Researcher: The binder, an antibody Fv, covers mostly loops, plus a little strand, on a CDGSH iron-sulfur domain-containing protein from Mucilaginibacter.

Target sequence: MEKTKLTINNNGSVKVEGDFEIVDAQGNVYGLQGRTVLSICRCGLSANKPFCDGSHKGHFEHDAIAFDLPPKKV

Starting design: VH: QVHLQQSGAELMKPGASVKISCKATGYTFIDDSIEWVKQRPGHGLEWLGEILPQFGLTHYNEKFKGKATFTTDTSSNTAYMQLSSLTSEDSAVYYCSRSDDEVVLDYWGQGTSVTVSS VL: DIVMTQATPSIPVTPGESVSISCRSNKSLLNIYGLIILYWFLQRPGQSPRLLIFRASKRASGVPDRFSGSGSGTAFTLRISRVEAADVGIYFCLQNIEHPYTFGAGTKLELK

The predicted pose of the binder on its target:
């Protein structure tokens, strides 16, 4: 089974690849126009939020290194 | 070892169109943007705009909107800039340059000279 | 558009000297994260531009430590210690705080 893949780019966006929906806080679906690959803004500077528009370039620092979340509490 | 190889010099007549290529190697082409920059003697450097293959976006400097058109061919890792309706004002050296998420314009092609004769 | 001003068009130098090249912007280049979005490039005769400095003070890969950058939100300096013959060329500043990216007119460094 293939999972939808989210890649956290250093200094950049979240790349989303796969079969997914994106919804707003009221549950309304964003129109993806058939896209199976897109990028979500992390920098807060995009003029097309929540989607990345390249405004992050040179403006945002994060070194994304994967780690384990702590165990769930019951 | 990022490298950008541009197409050769162009001698053009007024009113024609020209297409300049920029072949990228040494990085994942779709992850980074390609910027286009114009240099004329006495006019310095001018940013024409950028193409961002990862996002399916282009951004043009308003000054050059309608003059320059950016495209890419991801199967050949090549960016293109077309200049339309050429005039003597378009005679310049044109550079492509790569930007990644941290740094813009960090690697440059060798430049392509366009000369528009009267 | 943001205007980038390099007031000095040319600086004659002798190898071994230190030199400073100035650049000013008409708007702050400090972004909301406290980063200064200013770049320095060198274009040697007959060559394409090469990135020297980004974020006002960080050296690009392979740039010798005799190049250093400093500045505030609107006033910036590139310092070159122990100038070498290979350092001759035109130095440009660039802002990327907003579109369009804009360059200074350049400062030519030339041997006496």
């Amino acid at each position: 089974m293939e999972k939808t893949k989210l890649t956290i780019n250093n200094n950049g966006s979240v790349k989303v690849e796969g079969d997914f929906e994106i919804v707003d806080a009221q549950g309304n679906v964003y129109g993806l126009q058939g896209r199976t690959v897109l990028s979500i803004c992390r920098c807060g500077l995009s003029a097309n939020k929540p989607f990345c528009d390249g405004s992050h370039k040179g403006h945002f620092e994060h070194d994304a290194i994967a780690f384990d979340l702590p165990p769930k509490k019951v | 070892q990022v490298h950008l190889q541009q197409s050769g010099a162009e001698l053009m007549k007024p009113g024609a169109s020209v297409k300049i290529s920029c072949k990228a190697t040494g990085y994942t082409f779709i992850d980074d943007s390609i910027e286009w920059v114009k240099q004329r003697p006495g006019h310095g450097l001018e940013w024409l705009g950028e193409i961002l293959p990862q996002f399916g976006l282009t951004h043009y400097n308003e000054k050059f909107k309608g003059k320059a058109t950016f495209t890419t061919d991801t199967s050949s890792n090549t960016a293109y800039m077309q200049l339309s309706s050429l005039t003597s004002e378009d005679s310049a050296v044109y550079y492509c340059s790569r930007s990644d998420d941290e740094v813009v314009l960090d690697y440059w092609g060798q430049g392509t000279s366009v000369t528009v004769s009267s | 558009d943001i205007v980038m001003t390099q007031a000095t068009p040319s600086i004659p130098v002798t190898p071994g000297e230190s030199v400073s090249i100035s650049c000013r912007s008409n708007k702050s280049l400090l972004n909301i994260y406290g980063l200064i979005i200013l770049y320095w490039f060198l274009q040697r005769p007959g060559q394409s531009p090469r990135l020297l400095i980004f974020r006002a003070s960080k050296r690009a890969s392979g740039v010798p430590d005799r190049f250093s950058g400093s500045g505030s939100g609107t006033a910036f300096t590139l310092r070159i210690s122990r100038v070498e013959a290979a350092d001759v060329g035109i130095y440009f500043c660039l802002q990327n705080i907003e579109h369009p990216y804009t360059f200074g007119a350049g400062t030519k460094l030339e041997l006496k």

Modeller: All structures and binding effects here are computed and may be mistaken. Numbering is sequential along each chain. Binder residues carry VH or VL; the rest are the target's.

Researcher: The first round puts arginine in place of VL Tyr39 and phenylalanine in place of VL Tyr101. The tyrosines graze Gly58 and Lys57, respectively.

Modeller: The pair is disfavored by the calculation. Lys57 trades its salt bridge with VH Glu50 for one with VH Asp101 and loses VH Ser99 and VL Asn96, suggesting a disturbed pocket.

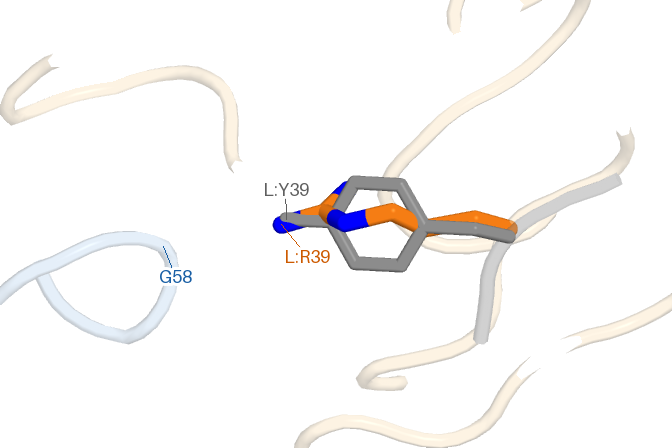
Arginine in place of VL Tyr39 near Gly58, with old side chains gray, new ones orange and target residues blue. Dashes in these pictures mark polar contacts in a single prediction; the text follows the consensus of the predictions, so the two can differ.

Researcher: What about tyrosine in place of VH Asp101, which contacts Asn11, His56 and Gly58, and aspartate in place of VL Arg55, which salt-bridges Glu61?

Modeller: A large predicted loss, with no reliable structure. Aspartate may repel Glu61, and tyrosine may be too bulky.

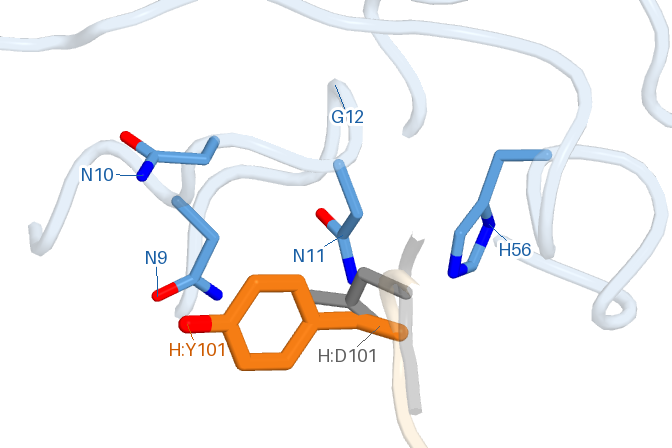
Tyrosine in place of VH Asp101, with Asn11 and His56.

Researcher: Next is tryptophan in place of VL Asn31, which hydrogen-bonds to the His59 backbone, and tyrosine in place of VL Ile32, which touches Leu45.

Modeller: The calculation strongly disfavors them and cannot settle on a complex. Adjacent large rings may crowd this loop.

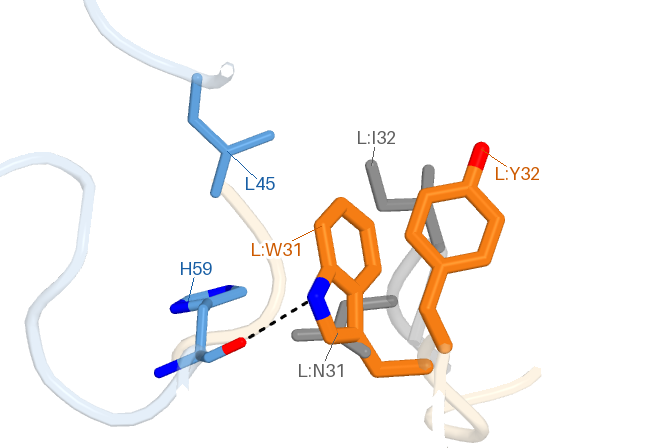
Tryptophan and tyrosine in place of VL Asn31 and VL Ile32, with Leu45 and His59.

Researcher: And glutamate in place of VH Phe55, which lies against Ser39, Cys52, Gly54 and His56, with asparagine in place of VH Asp101, beside Asn11, His56 and Gly58?

Modeller: A predicted gain, making this the current lead. Asparagine keeps aspartate's contacts and adds a hydrogen bond to the Asn10 backbone, plausibly because its amide can donate one. Glutamate only brushes Arg35, Ser39 and Cys52. Neither swap can be credited alone.

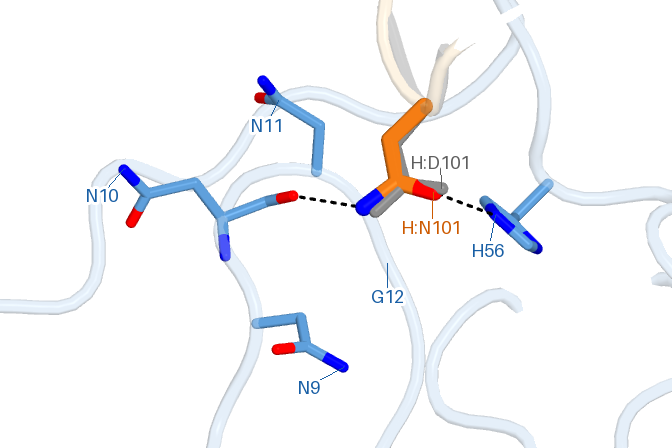
Asparagine in place of VH Asp101, with Asn10, Asn11 and His56.

Researcher: Now tryptophan in place of VH Val104, which touches Lys57, and threonine in place of VL Asn96, which hydrogen-bonds to Lys57 and His59?

Modeller: The predicted loss is large, and the binder's placement is uncertain. Both swaps border Lys57, where space may be tight.

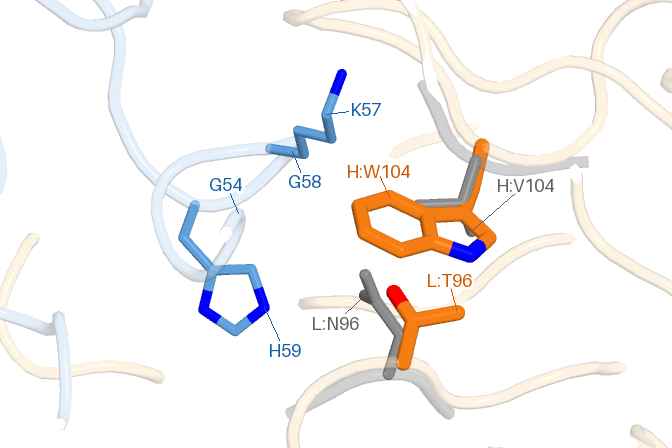
Tryptophan in place of VH Val104 and threonine in place of VL Asn96, with Lys57 and His59.

Researcher: Consider asparagine in place of VH Leu57, which rests on Asp53, and tyrosine in place of VH Glu102, which skims Asn11 and Gly58.

Modeller: They are disfavored. Tyrosine reaches Asn11 and Glu61, and VH Glu55 pairs with Arg35, but losing the Asp53 contact may outweigh that.

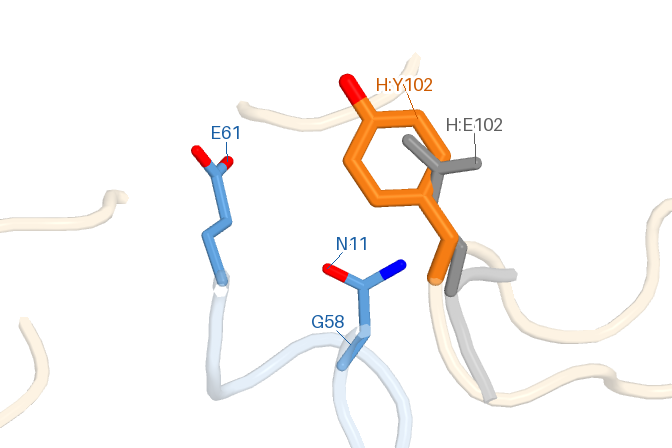
Tyrosine in place of VH Glu102, with Asn11, Gly58 and Glu61.

Researcher: How about asparagine in place of VH Val104, against Lys57, and histidine in place of VL Tyr33, which touches Phe60 and hydrogen-bonds to the Cys43 backbone?

Modeller: A large predicted loss. Histidine preserves tyrosine's contacts, but Lys57 parts from VH Glu50, VH Ser99 and VL Asn96. Valine's nonpolar surface may help seat the lysine.

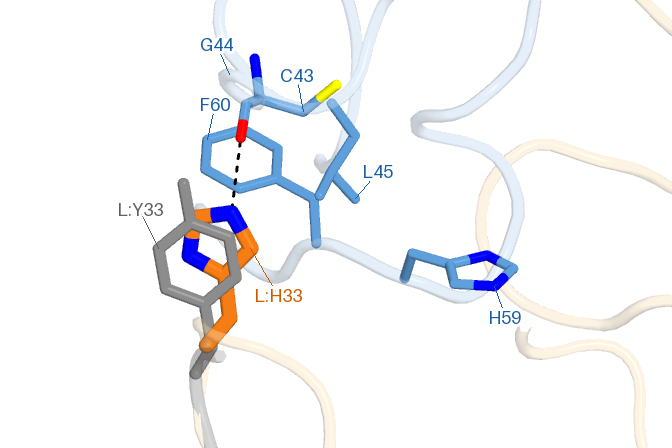
Histidine in place of VL Tyr33, with Cys43 and Phe60.

Researcher: Suppose we have isoleucine in place of VH Leu57, beside Asp53, and tyrosine in place of VH Val104, beside Lys57?

Modeller: That is heavily disfavored, leaving no trustworthy structure. Crowding of Lys57 by the ring is one possible cause.

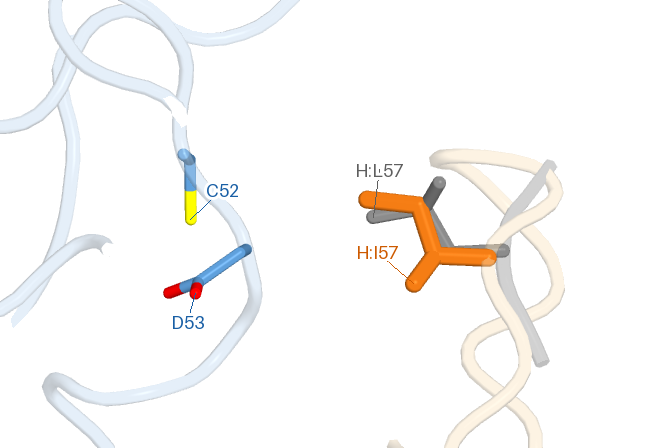
Isoleucine in place of VH Leu57, with Cys52 and Asp53.

Researcher: Then glutamine in place of VH Glu55, lightly touching Arg35, Ser39 and Cys52, and serine in place of VH Asn101, which contacts Asn10, Asn11, His56 and Gly58?

Modeller: The result is a predicted loss. Serine still bonds to Asn10 and Gly58 but seems too short for His56. Glutamine also removes a negative charge near Arg35.

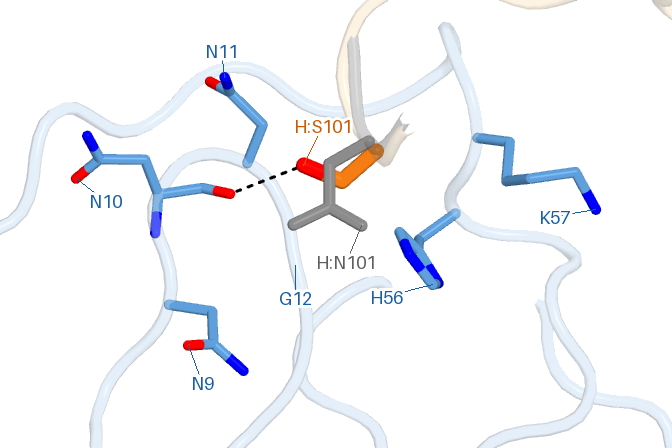
Serine in place of VH Asn101, with Asn10, Asn11 and His56.

Researcher: What of histidine in place of that same VH Asn101, with glutamine in place of VH Asp100, which grazes Lys57?

Modeller: The calculation disfavors this pair. Histidine holds His56 and touches Asn9 and Gly12, but drops the Asn10 bond. Asparagine may fit best because it bonds to both Asn10 and His56.

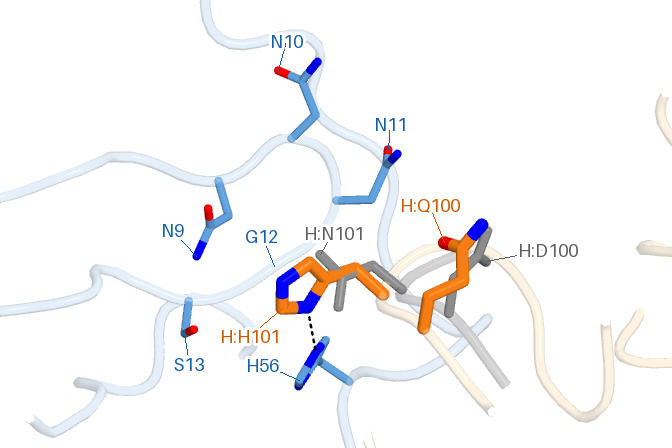
Histidine and glutamine in place of VH Asn101 and VH Asp100, with Asn10 and His56.

Researcher: Next comes leucine in place of VH Gln54, which hydrogen-bonds to Lys15 and Ser39, and proline in place of VL Ile37, which touches His59.

Modeller: These are favored and carried forward. Leucine spreads over Lys15, Val37, Leu38 and Ser39, probably suiting that partly nonpolar strand surface. Proline retains His59 and may contribute too, although VL Lys58 loses its salt bridge to Glu61.

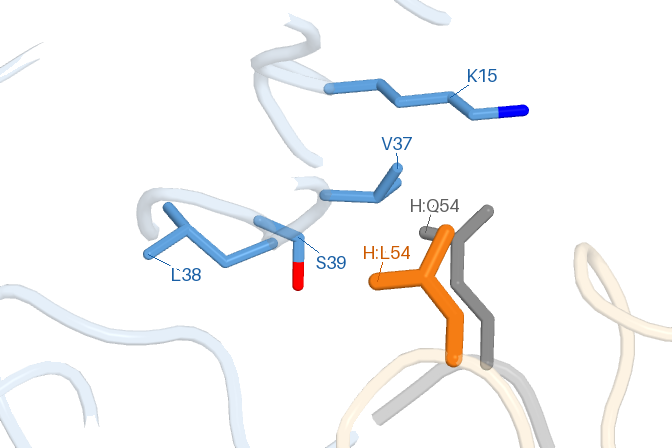
Leucine in place of VH Gln54, with Lys15, Val37, Leu38 and Ser39.

Researcher: And lysine in place of VH Leu52, against Asp53, with leucine in place of VL Ile97, against His59?

Modeller: A large predicted loss, without a dependable complex. The added positive charge may sit too near Lys57.

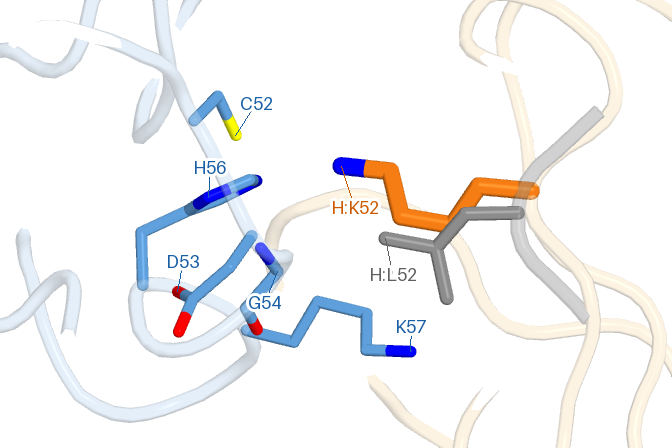
Lysine in place of VH Leu52, with Asp53 and Lys57.

Researcher: What follows from aspartate in place of VH Ser99, which touches Lys57, and glycine in place of VL Tyr33, which contacts Cys43 and Phe60?

Modeller: They are strongly disfavored. Lys57 gains salt bridges to the aspartate and VH Glu35, but glycine makes no lasting contact, and VH Asn101 loses Asn10. Extra charge pairing apparently cannot cover those losses.

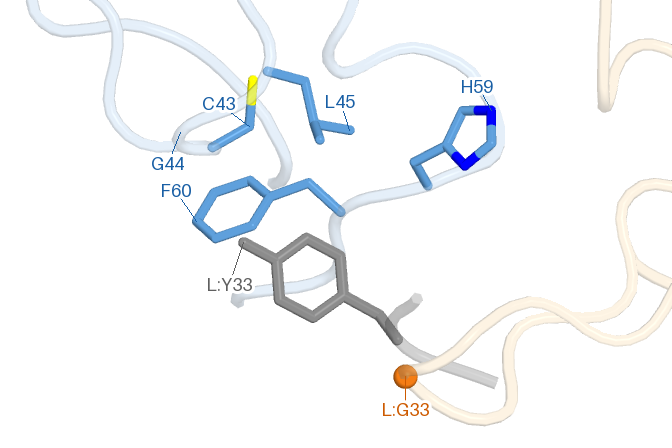
Glycine in place of VL Tyr33, with Cys43 and Phe60.

Researcher: Take valine in place of VH Leu57, on Asp53, and valine in place of VL Asn96, bonded to Lys57 and His59.

Modeller: That brings a predicted loss. VH Val57 hardly reaches Asp53. VL Val96 keeps its backbone bond to His59 but has no amide side chain for the Lys57 backbone. Either could matter.

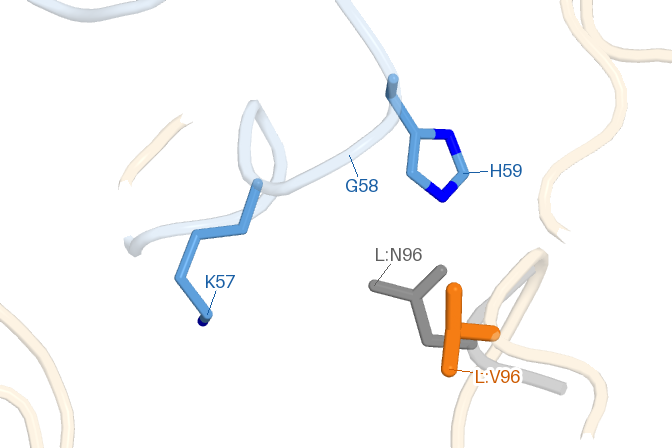
Valine in place of VL Asn96, with Lys57 and His59.

Researcher: Now glutamate in place of VH Gly56 and glutamine in place of VH Asp106? Neither old residue keeps contact with the target.

Modeller: A predicted gain, and this becomes the current lead. Glutamate forms a salt bridge with Arg35, the likeliest explanation, though the swaps come together. Glutamine stays clear of the target.

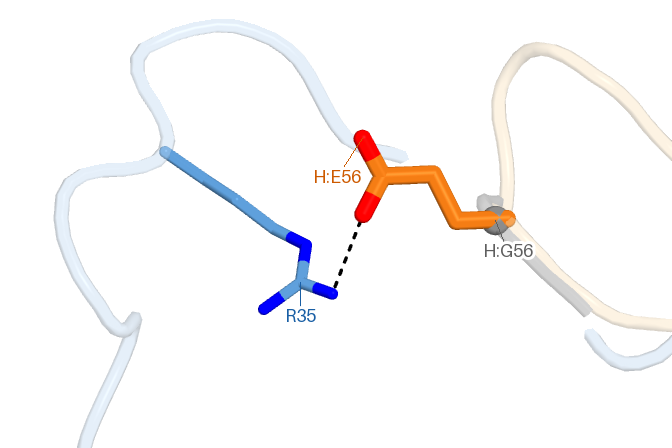
Glutamate in place of VH Gly56, with Arg35.

Researcher: What about isoleucine in place of VH Glu50, which salt-bridges Lys57, and lysine in place of VL Leu35, which covers His59, Phe60 and Glu61?

Modeller: The calculation disfavors them by a wide margin. Lysine pairs with Glu61 but leaves His59 and Phe60. Isoleucine touches Lys57 without balancing its charge, which is probably costly.

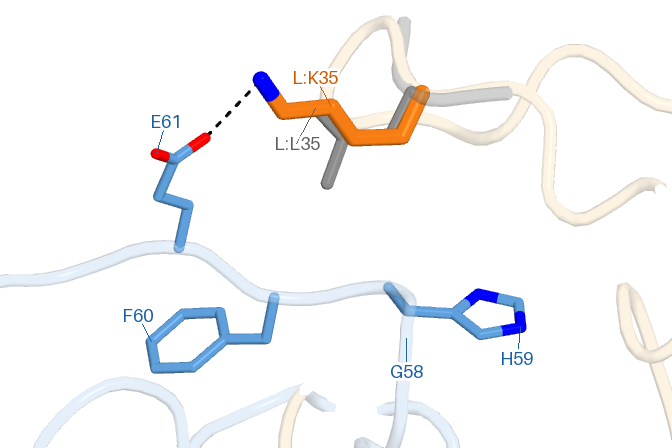
Lysine in place of VL Leu35, with His59, Phe60 and Glu61.

Researcher: And valine in place of VL Leu30, which has no stable target contact, with methionine in place of VL Ile97, against His59?

Modeller: The prediction is essentially unchanged, so the current lead stays. Methionine only brushes His59, while VL Asn31 gains a hydrogen bond to it, perhaps compensating.

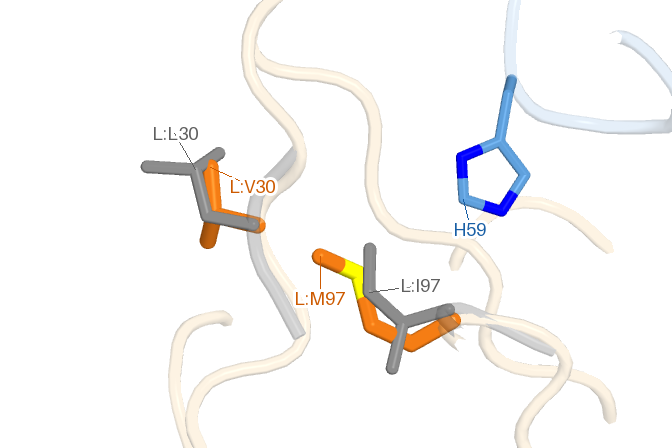
Methionine in place of VL Ile97 and valine in place of VL Leu30, with His59.

Researcher: Which design comes out best overall?

Modeller: The one carrying VH Leu54, VH Glu55, VH Glu56, VH Asn101, VH Gln106 and VL Pro37. It is a large predicted gain over the start, with a confidently modelled interface.

Final design: VH: QVHLQQSGAELMKPGASVKISCKATGYTFIDDSIEWVKQRPGHGLEWLGEILPLEELTHYNEKFKGKATFTTDTSSNTAYMQLSSLTSEDSAVYYCSRSDNEVVLQYWGQGTSVTVSS VL: DIVMTQATPSIPVTPGESVSISCRSNKSLLNIYGLIPLYWFLQRPGQSPRLLIFRASKRASGVPDRFSGSGSGTAFTLRISRVEAADVGIYFCLQNIEHPYTFGAGTKLELK

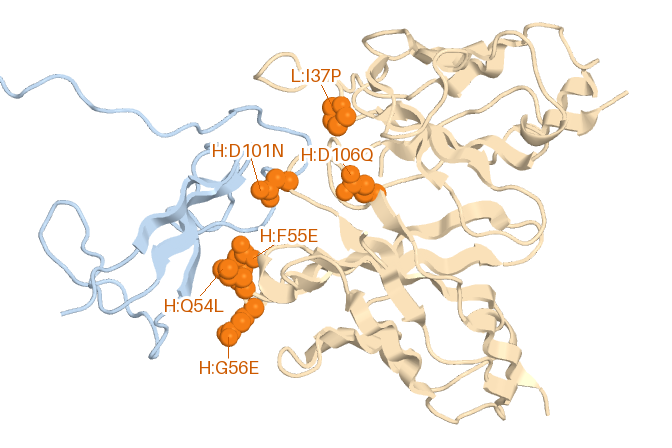
The final complex, target pale blue and binder pale orange, with changed side chains as orange spheres.

Researcher: So what does this target want?

Modeller: With the caution that every swap comes paired, the predictions favor a snug pocket for Lys57: acidic VH Glu50, small VH Ser99, nonpolar VH Val104 and the amide of VL Asn96. They favor asparagine at VH 101, bridging Asn10 and His56; leucine at VH 54, over Val37 and Leu38; leucine at VH 57, on Asp53; and glutamate at VH 56, facing Arg35. Along the neighboring loops, they favor keeping VL Asn31 at His59, aromatic VL Tyr33 and nonpolar VL Leu35 at Phe60, and basic VL Arg55 at Glu61.

They argue against large rings at VH 104 or VL 31, added positive charge near Lys57, and gaining a salt bridge at the expense of established packing.